The target was a HicB-like antitoxin domain-containing protein from Candidatus Kuenenbacteria.

Target sequence: MPYNFTKQIRVIIEKDEDGIYIASVPSLSGCHTQAKTYEKVVERIQQAAGLYLEVMRDKDQLKHLLAKREPSFLAVEDLAIRI

Starting minibinder: SEEEKLILDIMIDVLEEIVNEPPDDDVVEISPALAQKQARSQFKFVKEIWPKLGGNPEALKRAMRRNFLLRLGGLSEKSRRLYLNALKEIKAEQ

Predicted complex (target, then binder):
Amino acid sequence: MPYNFTKQIRVIIEKDEDGIYIASVPSLSGCHTQAKTYEKVVERIQQAAGLYLEVMRDKDQLKHLLAKREPSFLAVEDLAIRI
Amino acid sequence: SEEEKLILDIMIDVLEEIVNEPPDDDVVEISPALAQKQARSQFKFVKEIWPKLGGNPEALKRAMRRNFLLRLGGLSEKSRRLYLNALKEIKAEQ
């Protein structure tokens, strides 16, 4: 069972004002979850992404995802904007 | 549309089946606003997979049962009902 899924996916993890960790997968629309701890939200988002891909599994979609080269990722930043 | 209402009915039916299941460890409460945001995001996802499932209600139910359990697993019953209410509100908009 280990090593059957080796594709890397990009996950964004945020902590809301109530201290809840919210994880999402930008490349997979609707793939998100929440937890009280960082470790649990990582576990849950990995499971959610796995099921997401299993549900979307058909030849063309999986082939596209496996062949996809990620755009260069340099940063995510919070910027202050004056208006 | 009638197809969007059918999709939401299926999502609501599945959620009602599982809303009372005991939560995992790490019980989480979410706001009504987060419940709305997440329900709308899930509806968008389900609309994307619906044609790939051949528009088959039973196939969608199977997929959603596994998917909902992972996403709702830490939510309290109160929070799950907020999510359920959000789906019903979205349906009323269709």

All structures and binding effects here were predicted rather than measured, and may be mistaken.

The first variant, Ala63 to Ile with Arg71 to Lys, was annotated as preserving predicted affinity. In the binder's third helix, the larger Ile63 rested against target Val55, which alanine had only grazed. Lys71 traded arginine's hydrogen bond to the target's Gly30 backbone for bonds to His32. The starting design remained the incumbent, the best so far and the base for the next step.

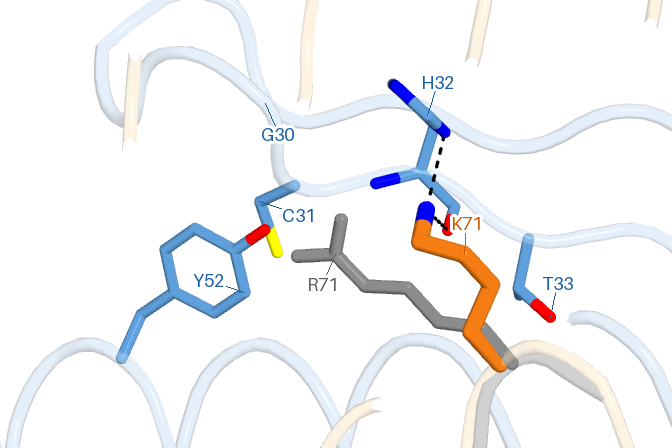
Arg71 to Lys, with the old side chain gray, the new one orange, and target residues including Gly30, His32 and Tyr52 blue. The close-ups each come from a single predicted structure, whose polar contacts are dashed; the description keeps to bonds found in a majority of the models.

Gln38 to Glu with Lys44 to Glu drew the verdict of a predicted loss. In the second helix, Gln38 had lain against target His32 and hydrogen-bonded to Gln34, while Lys44 had hardly reached target Ser29. The variant could not be placed reliably, but glutamate lacks the amide's hydrogen-bond donor, which may have mattered.

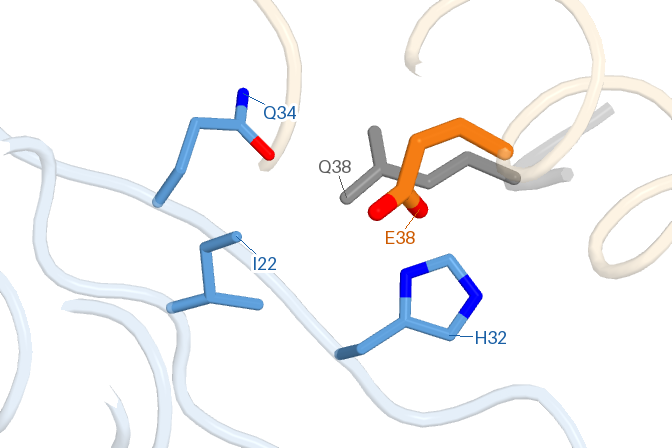
Gln38 to Glu beside target Ile22, His32 and Gln34.

Following Ile49 to Asn and Arg71 to Gln, the binder was expected to hold the target about as tightly as the incumbent. Asn49, in the second helix, gave up hydrophobic packing on target Val55, while Gln71 hydrogen-bonded to target His32 and Tyr52. A loss and a gain may have cancelled, and neither swap was kept.

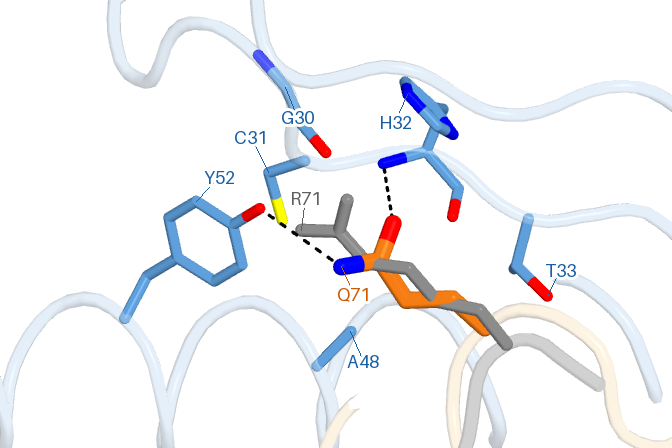
Arg71 to Gln among target Gly30, His32, Thr33 and Tyr52.

A quick pass on Leu75 to His suggested that it hurt predicted binding. This loop leucine had leaned on target Gln34. Histidine yielded no dependable model of the complex, though its flat, polar ring plausibly made a poor substitute for leucine's aliphatic surface.

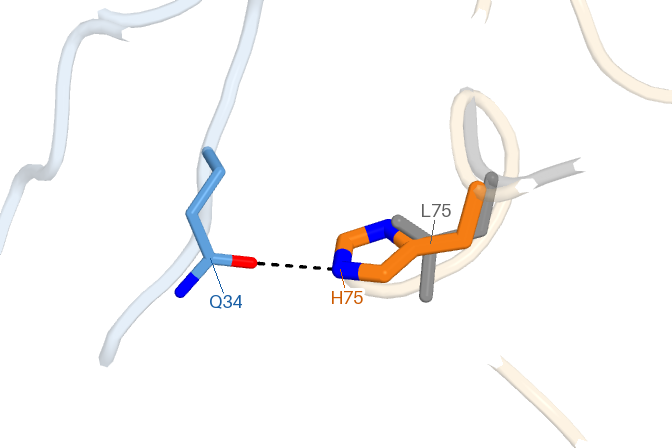
Leu75 to His next to target Gln34.

The variant pairing Ile30 to Lys with Leu34 to Met was annotated as lowering predicted affinity. The binder's loop residue Ile30 had skimmed target Gln34, and its second-helix Leu34 had sat against target Ile22. With no trustworthy placement, the added charge could not be separated from the more flexible methionine as a cause.

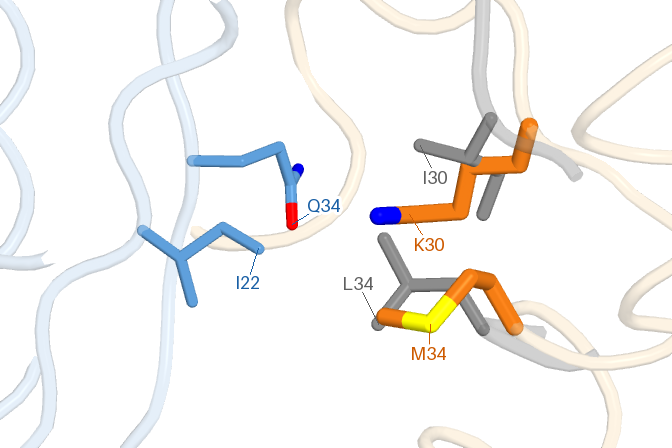
Ile30 to Lys and Leu34 to Met near target Ile22 and Gln34.

For Ile49 to Leu, the computed verdict was a gain. Both isomers packed against target Val55, so that contact alone did not explain it. Elsewhere, binder Ile30 settled onto target Gln34, and Arg71 gained a backbone hydrogen bond to target Thr33 while losing its bond to Gly30. The different branching may have adjusted how the binder sat. This variant became the incumbent.

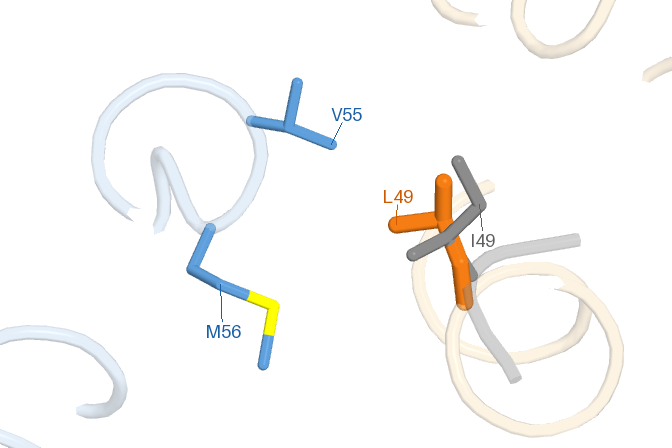
Ile49 to Leu beside target Val55 and Met56.

Following Gln42 to Ser and Phe45 to Arg, the binder was predicted to bind far less tightly. In the second helix, Gln42 had hydrogen-bonded to target Tyr52, and Phe45 had covered target Ser29 and Tyr52. No reliable complex emerged. Serine was perhaps too short for that bond, and arginine put a charge where an aromatic ring had fitted.

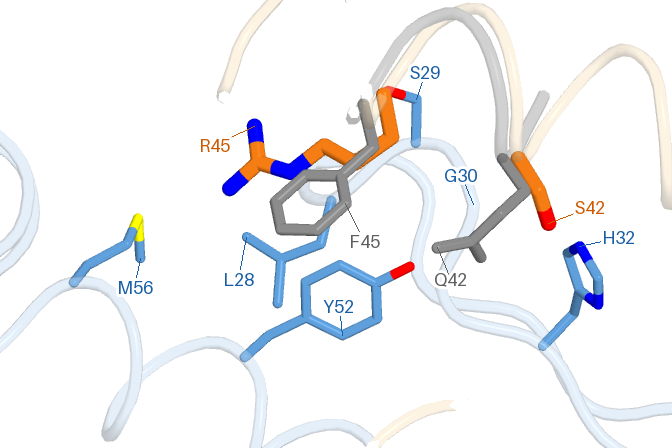
Gln42 to Ser and Phe45 to Arg near target Ser29, His32, Tyr52 and Met56.

At a quick pass, Gln38 to Asn with Leu49 to Phe seemed to hurt modelled binding badly. The incumbent's Gln38 engaged target His32 and Gln34, and its Leu49 met target Val55. The shorter amide may have fallen short, or the ring may have crowded the valine, but the variant's position was too uncertain to tell.

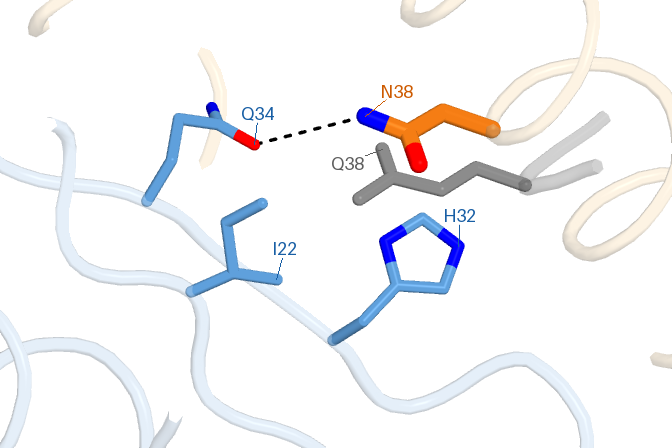
Gln38 to Asn with target Ile22, His32 and Gln34.

The variant carrying Phe45 to Arg and Leu75 to Glu was annotated as sharply lowering predicted affinity. Charges replaced two hydrophobic side chains that had rested on the target, the first on Ser29 and Tyr52 and the second on Gln34, and no credible arrangement resulted. Arg45 had now featured in two large losses, though never alone.

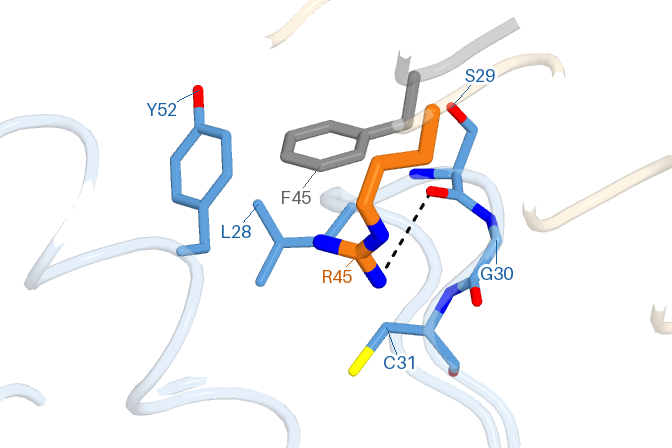
Phe45 to Arg near target Leu28, Ser29 and Tyr52.

The verdict on Asn67 to Ile with Arg71 to Gln was a large predicted gain. In the third helix, Ile67 packed against target Leu51 and Tyr52, which asparagine had scarcely reached. Gln71 hydrogen-bonded to the target's Gly30 and His32 backbones and to Tyr52, and binder Ser41 gained a backbone-to-backbone bond with Gly30. Hydrophobic cover beside a neutral amide apparently suited this partly polar patch, although neither swap was tested alone. Both joined Leu49 in the new incumbent.

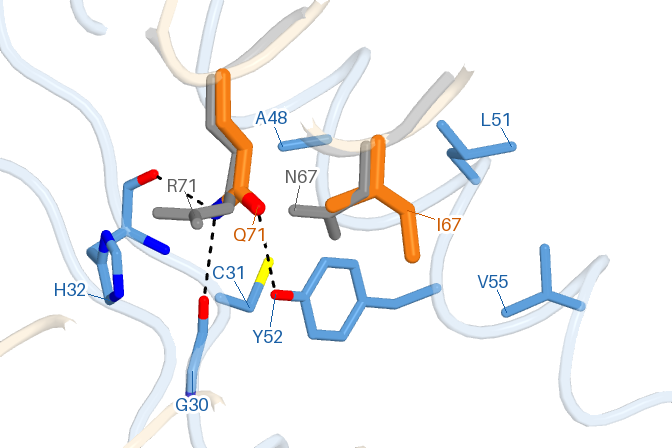
Asn67 to Ile and Arg71 to Gln among target Gly30, His32, Leu51 and Tyr52.

Following Gln38 to Thr and Phe45 to Ile, the binder was expected to bind much more weakly. By now Phe45 spanned target Ser29, Tyr52, Val55 and Met56, while Gln38 still held target His32 and Gln34. The shorter, beta-branched replacements probably could not reach as far, though there was no dependable structure to confirm it.

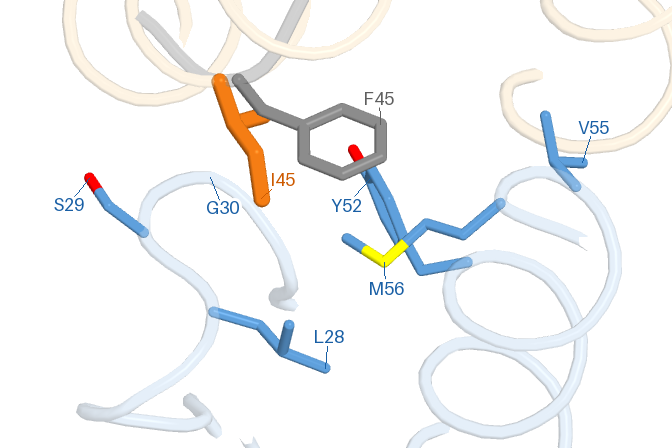
Phe45 to Ile beside target Ser29, Tyr52, Val55 and Met56.

A quick look at Ser41 to Tyr indicated severe harm to predicted binding. This second-helix serine had hydrogen-bonded to the target's Gly30 backbone through both its own backbone and its hydroxyl. Tyrosine merely pressed against Gly30, and binder Gln38 lost its backbone bond to target His32. The bulky ring likely prevented the chains from approaching closely.

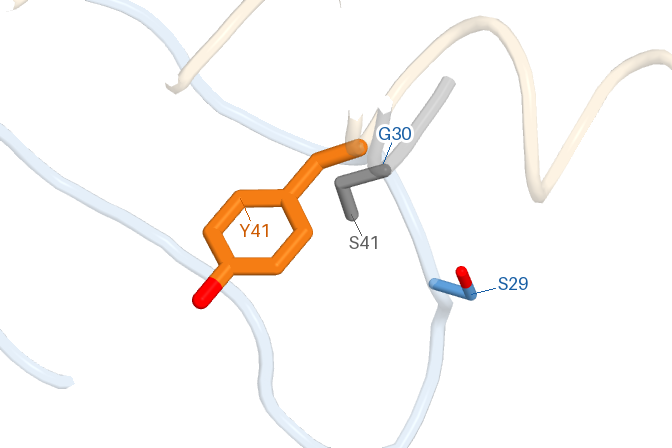
Ser41 to Tyr next to target Ser29 and Gly30.

The variant with Ala63 to Arg and Ile67 to Val was annotated as reducing computed affinity. Arg63 reached target Val55 and Val67 still met target Leu51 and Tyr52, but binder Gln38 lost its backbone bond to target His32. Valine's smaller volume or arginine's charge beside a hydrophobic patch could have been responsible.

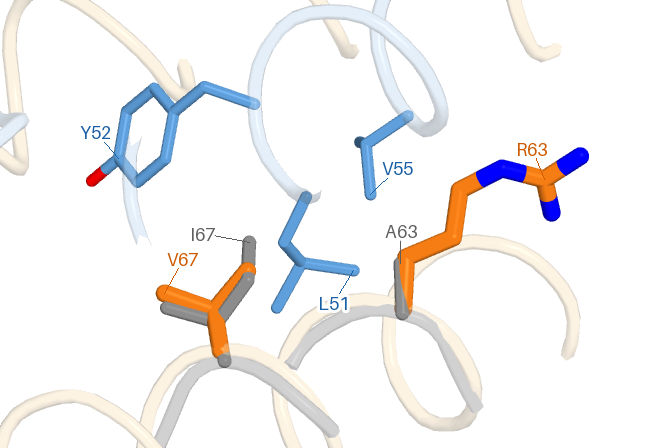
Ala63 to Arg and Ile67 to Val near target Leu51, Tyr52 and Val55.

Leu70 to Glu received a neutral verdict in the predictions. From the third helix, glutamate lay along target Gln47, Ala48 and Leu51 as leucine had, presumably using its methylene groups. Binder Asp25 gained a salt bridge to target Lys40, while Phe45 slipped off target Ser29. The incumbent stood.

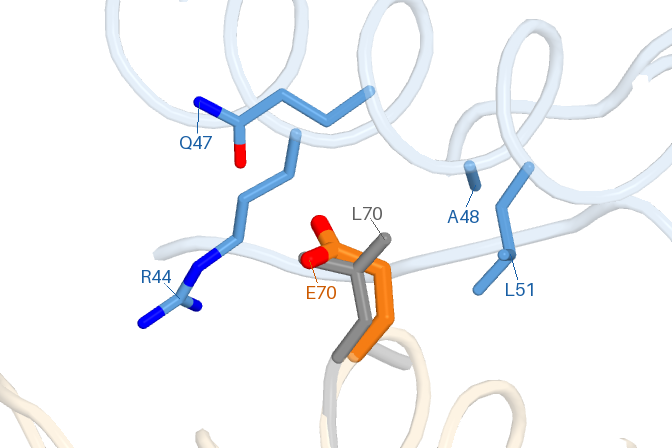
Leu70 to Glu alongside target Arg44, Gln47, Ala48 and Leu51.

Following Gln42 to Met and Glu48 to Lys, the binder was predicted to bind about as tightly as the incumbent. Methionine gave up the hydrogen bond to target Tyr52, suggesting that this bond was dispensable. Position 48, also in the second helix, only brushed the target with either charge. Neither swap was carried forward.

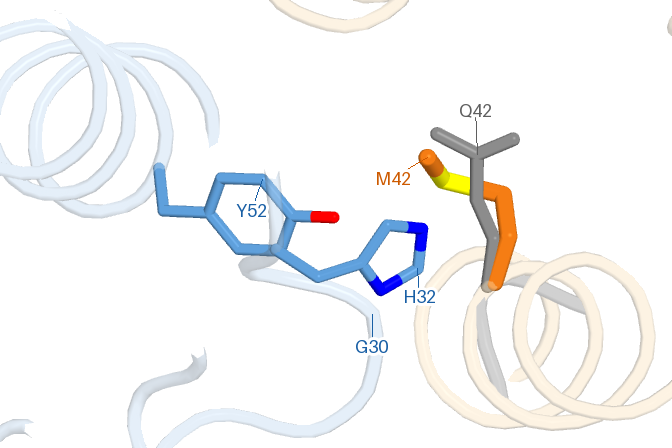
Gln42 to Met near target Gly30, His32 and Tyr52.

On a quick pass, Glu48 to Lys with Gly74 to His appeared to help predicted binding. Lys48 stayed at the fringe of target Met56. In the loop, His74 hydrogen-bonded to the backbone and side chain of target Gln34 and lay against target Arg44, which glycine had barely approached, although binder Asp24 lost its salt bridge to that arginine. The contacts pointed to histidine as the likelier contributor, but it was not tested alone. Both swaps were kept.

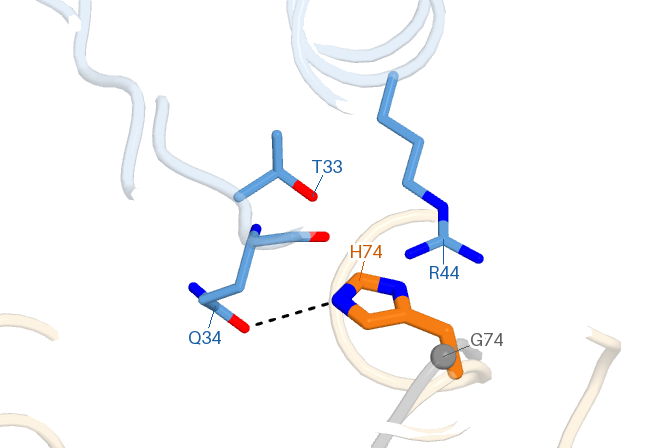
Gly74 to His beside target Thr33, Gln34 and Arg44.

That incumbent was the best design overall, predicted to be far better than the start and modelled with a confident interface. It carried Glu48 to Lys, Ile49 to Leu, Asn67 to Ile, Arg71 to Gln and Gly74 to His.

Final sequence: SEEEKLILDIMIDVLEEIVNEPPDDDVVEISPALAQKQARSQFKFVKKLWPKLGGNPEALKRAMRRIFLLQLGHLSEKSRRLYLNALKEIKAEQ

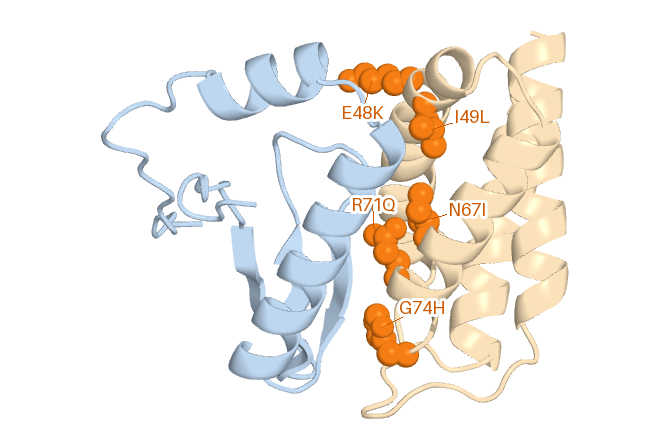
The final complex, with the target pale blue, the binder pale orange and the side chains that differ from the start as orange spheres.

Overall, the predictions favored hydrophobic cover for the target's helical patch of Leu51, Tyr52, Val55 and Met56, supplied by binder Phe45, Leu49 and Ile67. Along the target's Gly30 to Gln34 stretch, they favored hydrogen-bonding partners of suitable reach: a small serine at binder position 41, glutamines at 38 and 71, and histidine at 74, with Leu75 packing alongside. Binder positions 42 and 70 appeared more tolerant. The clearest things to avoid were a bulky ring at 41 and histidine at 75. Paired swaps also argued against shortening or charging Gln38, replacing the ring of Phe45 and, more tentatively, shrinking Ile67 or disturbing Ile30 and Leu34.